Designing a minibinder against ATPase inhibitor subunit zeta

A methionine at the end of a helix marks this site on ATPase inhibitor subunit zeta from Skermanella, alongside a phenylalanine and a row of arginines. The binder has 66 residues and faces the site with three strands and its second helix. Structures and binding changes alike come from a model's computation, not from measurement.

Target sequence: MYPSTERQNGIEAQFSLGQQLLFRAQVRRARRLAAWAAGKRRLTPSQASEYADVLVGLQMEPRGNRLIVDRVYLDLVRDGLDMPRALVEREAEHLLTLAEAEIGEAGAPAPRHALA

Starting binder: MKYYLLFLRVNGRFYPILIEATDEQAEEIKEKYRKRGIRVTSRVFDKEVAHEVLEELLEAKGISLQ

Residues belong to the binder unless marked as the target's.

The first mutant is T41→L + E59→A. T41, on strand 3, grazes target M60, while E59, on helix 2, packs and forms a salt bridge with target R31. Think of the pair as a predicted upgrade to binding, and it becomes the running best. L41 rests against target M60, and A59 hardly reaches target R31. The added nonpolar contact may outweigh the lost charge pair, though neither mutation is tested alone.

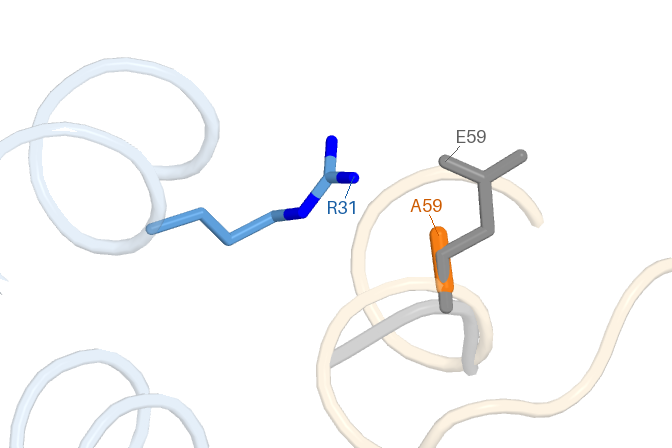
E59→A beside target R31, with the old side chain gray, the new one orange and the target blue. Here and below, any dashes link polar atoms that lie close in one sampled model; the description keeps to bonds found in a majority of the models.

Next is Y4→F + F14→V + E56→D. Y4 has no lasting contact, and F14, on strand 2, covers target G57, M60 and E61. E56, on helix 2, pairs with target R24, R28 and R31 and leans on target V27. Against the running best, predicted binding is judged far worse. The pose shifts, and D56 loses the packing and trades the salt bridge to target R31 for a backbone hydrogen bond. Aspartate may be too short to serve the whole arginine row.

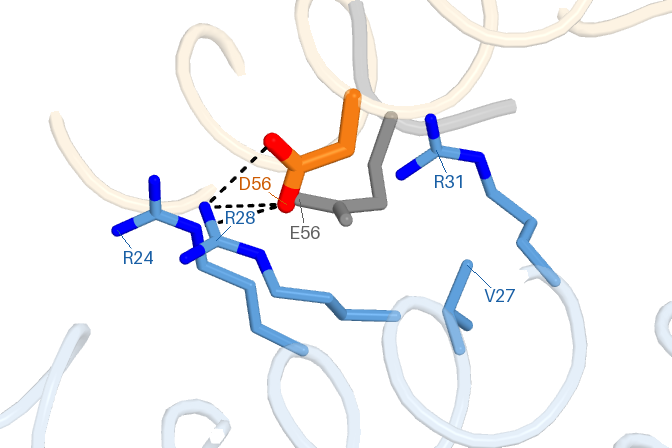
E56→D among target R24, V27, R28 and R31.

R39→Y + A59→W replaces a loop arginine paired with target E61 and the alanine near target R31. Predicted affinity stands below that of the running best. Y39 only brushes target E61 and P62. W59 lies against target R31, but A60 no longer does, so the bulky ring may displace a useful contact.

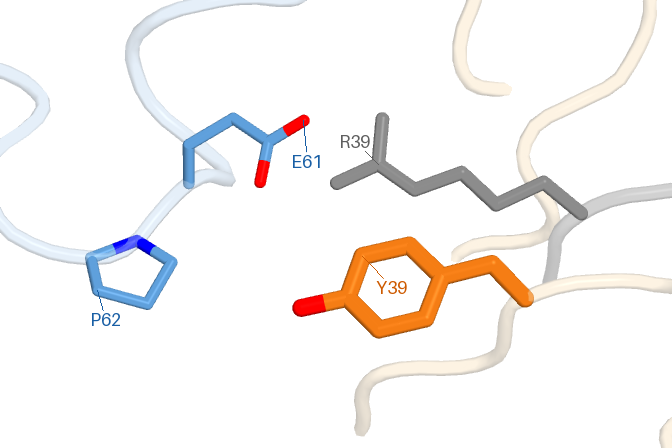
R39→Y near target E61 and P62.

In R9→K + F14→V + L57→V, R9 on strand 1 starts out paired with target E61, F14 covers target G57, M60 and E61, and L57 on helix 2 touches target V27 and M60. The model predicts improved binding, and all three mutations carry forward. K9 keeps the salt bridge and adds a hydrogen bond to the backbone of target G57. Both valines meet target V56, V14 retains target G57 and M60, and A60 gains target A52. Smaller nonpolar side chains may let the binder settle closer to this helix.

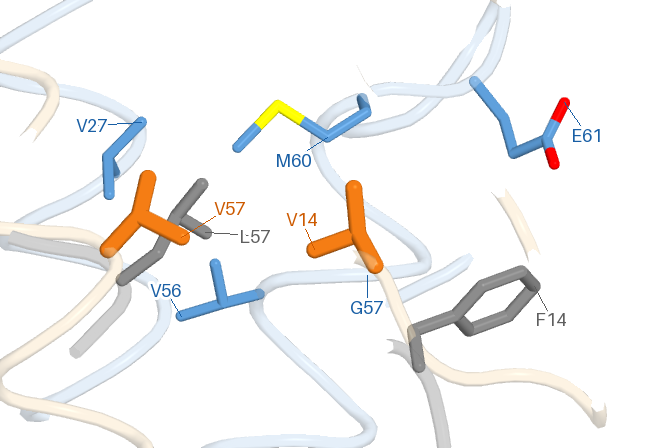
F14→V + L57→V with target V27, V56, G57, M60 and E61.

R34→Q + S42→R + A60→Y alters a helix 1 residue grazing target Q8, a strand 3 serine hydrogen-bonded to target E12, and a helix 2 alanine nestled among target R31, A52 and V56. Think of this as a downgrade to modelled binding. The binder moves, and none of the new residues holds a contact. Tyrosine probably cannot fit where alanine sits.

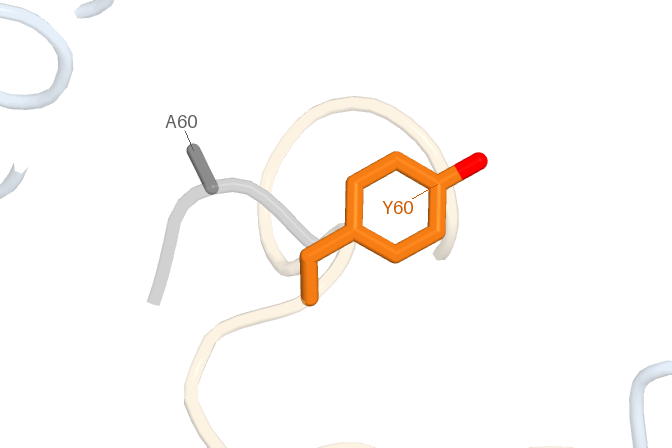
A60→Y, with the old binder laid onto the new pose and no target residue near enough to draw.

F7→L + A60→G changes that same alanine and the strand 1 ring touching target F23 and M60. Compared with the running best, this mutant is predicted to bind far worse. In a shifted pose, L7 keeps only target M60, and G60 just skims target R31 and S49. Both mutations remove packing surface, and glycine may also loosen the helix.

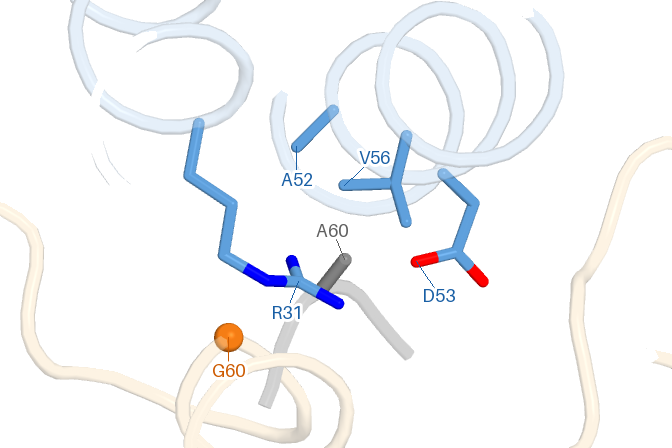
A60→G with target R31, A52, D53 and V56.

S42→A + E52→Q replaces the serine bonded to target E12 and a helix 2 glutamate that packs and pairs with target R24. Expected affinity stands about level with the running best, which is retained. A42 loses its contact, while Q52 still lies along target R24 and hydrogen-bonds to it. Neither the serine's bond nor this charge pair seems essential.

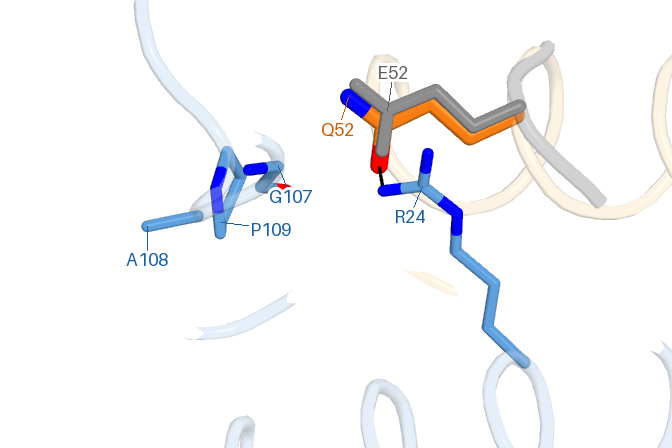
E52→Q with target R24, G107, A108 and P109.

In V14→Q + D46→E, the valine sits on target V56, G57 and M60, and the loop aspartate makes a backbone hydrogen bond to target Q20. The model's output is impaired binding. E46 keeps that bond, and Q14 hydrogen-bonds to target D53 and G57 but leaves target M60. The new polar bonds may not repay the cost of burying an amide in a nonpolar spot.

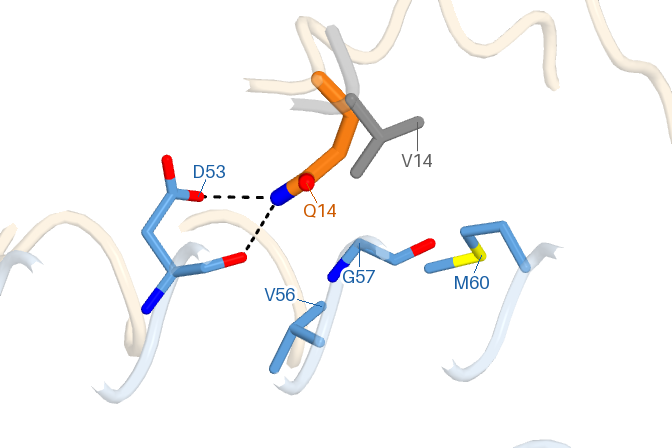
V14→Q against target D53, V56, G57 and M60.

V44→L + F45→H + D46→W rewrites the end of strand 3 and the following loop. V44 grazes target A13 and Q20, F45 packs against target Q20 and F23, and D46 bonds to target Q20. Think of it as a large predicted downgrade. The model cannot place the binder reliably, so contacts offer no explanation, though losing the nonpolar F45 ring is a plausible cause.

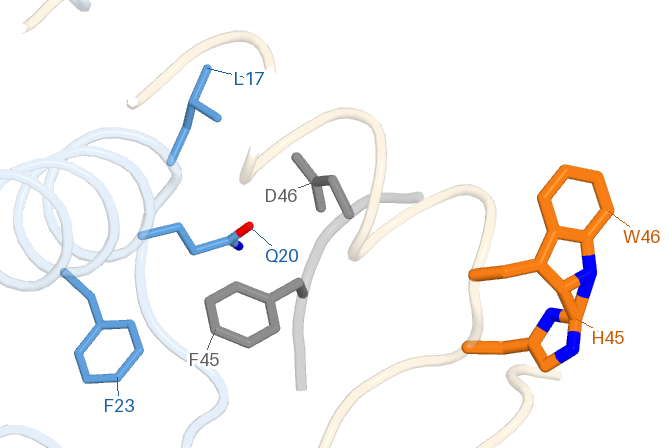
F45→H + D46→W laid onto the earlier pose, near target L17, Q20 and F23.

E56→N + V57→P changes the glutamate facing the target's arginine row and the valine on target V56. Modelled binding is judged far worse than the running best's. No dependable pose emerges. Asparagine removes the charge and proline tends to break helices, so either could be responsible.

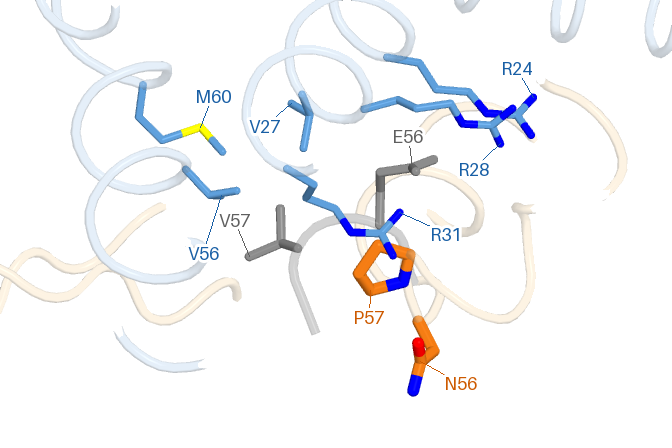
E56→N + V57→P laid onto the earlier pose, with target R24, V27, R28, R31, V56 and M60.

R34→N + F45→W replaces the arginine grazing target Q8 and the ring on target Q20 and F23. Computed affinity stands far below that of the running best. N34 makes no stable contact. W45 keeps both partners and adds target F15, yet V14, L41 and R43 each lose a packing contact. The larger ring may unsettle the sheet's fit.

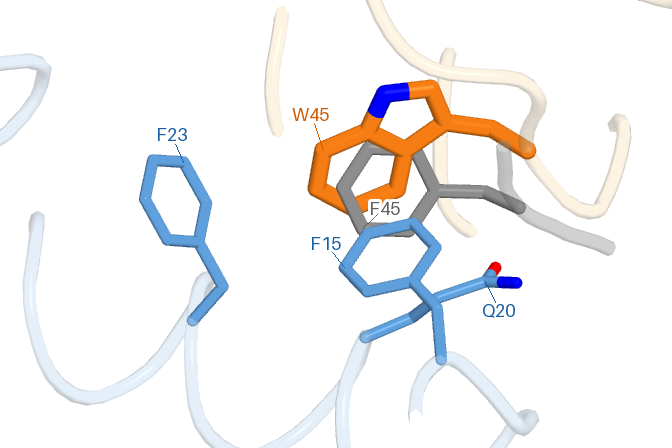
F45→W with target F15, Q20 and F23.

In V40→A + D46→N + V57→A, V40 on strand 3 brushes target Q8, D46 bonds to target Q20, and V57 touches target V56. The model predicts strongly impaired binding. The pose shifts, A40 has no contact, N46 keeps the backbone bond, and A57 scarcely reaches target V27 and V56. Alanine may be too small at 57, although the other mutations could contribute.

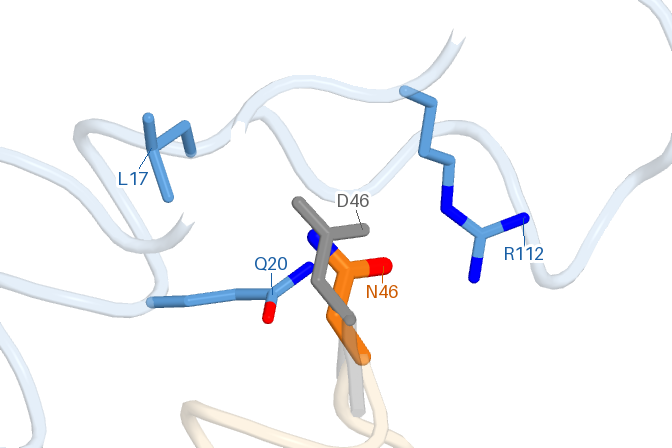
D46→N with target L17, Q20 and R112.

H51→Y + E52→G changes two helix 2 neighbors, a histidine without a steady partner and the glutamate paired with target R24. Think of this as an upgrade to predicted binding, and it becomes the running best. Y51 has no steady partner either, and G52 hardly meets target R24. A59 now packs against target R31, while F7 loses target F23 and E56 loses its bridge to target R24. These contacts do not explain the gain.

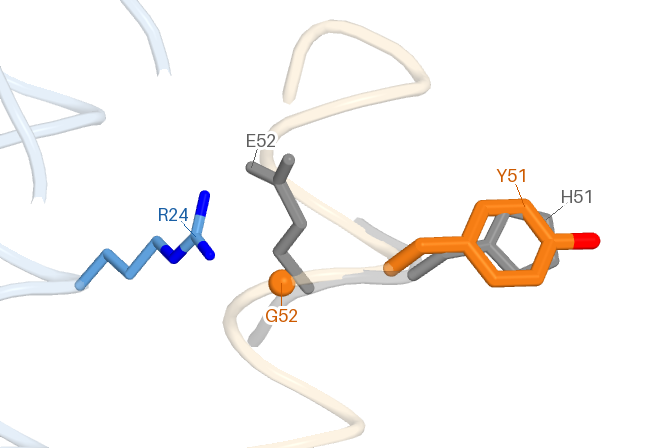
H51→Y + E52→G near target R24.

R39→Q + V44→A replaces the arginine paired with target E61 and a valine now resting on target Q14. Predicted binding is judged about equivalent, so the running best stays. Q39 loses the salt bridge, and A44 only skims target Q14 and Q20. Both original contacts appear dispensable.

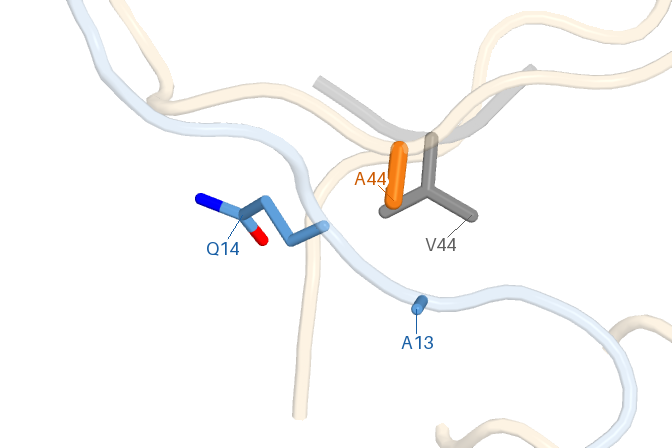
V44→A beside target A13 and Q14.

F45→K + E48→P changes the ring on target Q20 and F23 and an early helix 2 residue with no regular contact. Expected affinity falls far below the running best's. The binder's placement becomes uncertain. A charged lysine probably suits target F23 poorly, though the proline may share the blame.

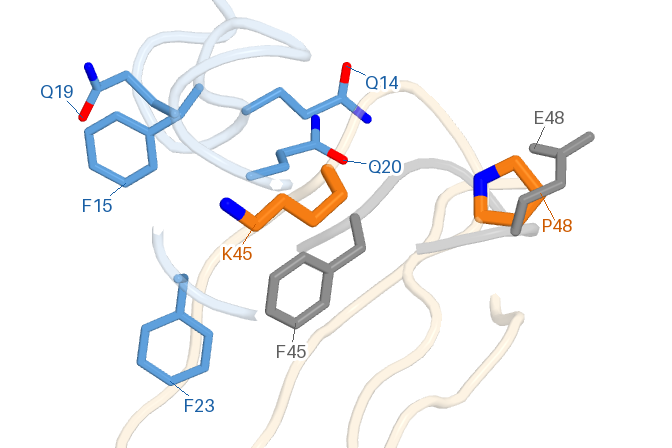
F45→K + E48→P laid onto the earlier pose, with target Q14, F15, Q19, Q20 and F23.

In V53→D + E56→D, V53 on helix 2 packs against target F23 and R24, while E56 touches target V27 and pairs with target R28 and R31. The model's output is severely impaired binding. There is no trustworthy pose to inspect, but burying a charge beside target F23 and shortening the acid at 56 are both plausible costs.

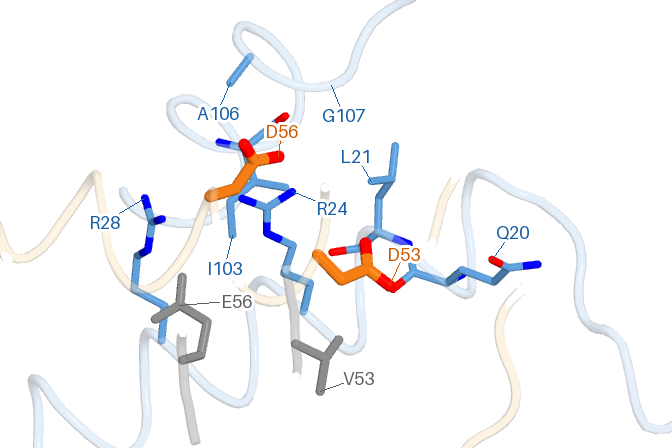
V53→D + E56→D laid onto the earlier pose, near target Q20, L21, R24 and R28.

K2→A + K9→G removes two strand 1 lysines, the first grazing target Q14 and the second bonded to target G57 and E61. Think of it as roughly neutral for predicted binding, leaving the running best in place. Neither new residue holds a contact, and V14 slips off target V56 and M60. The lysines' interactions apparently add little.

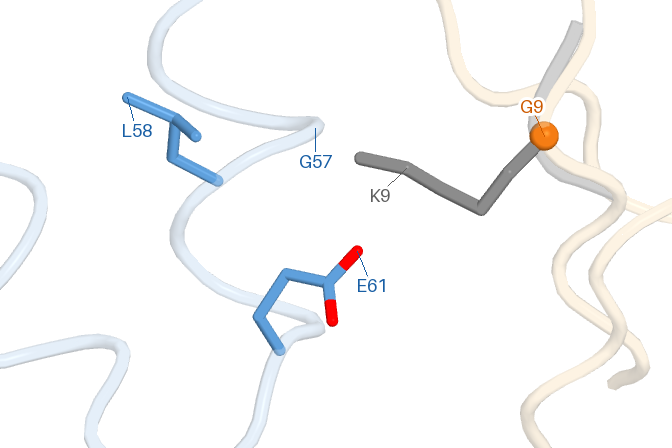
K9→G near target G57, L58 and E61.

The overall best carries R9→K + F14→V + T41→L + H51→Y + E52→G + L57→V + E59→A. It is predicted to bind far better than the start, with a confidently modelled interface.

Final binder: MKYYLLFLKVNGRVYPILIEATDEQAEEIKEKYRKRGIRVLSRVFDKEVAYGVLEEVLAAKGISLQ

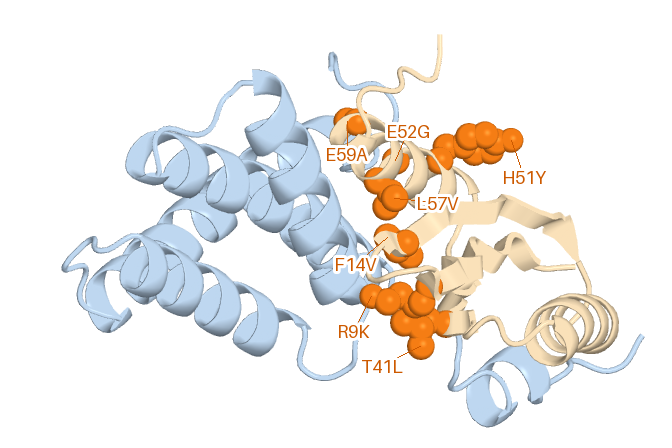
The final complex, with the target pale blue, the binder pale orange and side chains that differ from the start as orange spheres.

The predictions favor a closely fitted nonpolar face: F45 and V53 on target F23, F7 and L41 on target M60, and compact V14, V57 and A60 around target V56. They also favor glutamate at 56, long enough to reach target R28 and R31, and keeping D46 beside target Q20. Salt bridges from positions 9, 39, 52 and 59 appear optional. Because every mutant combines mutations, these assignments remain inferences. The changes to avoid are polar or larger side chains at 45, polar ones at 14 or 53, shorter ones at 7 or 56, proline or alanine at 57, and tyrosine or glycine at 60.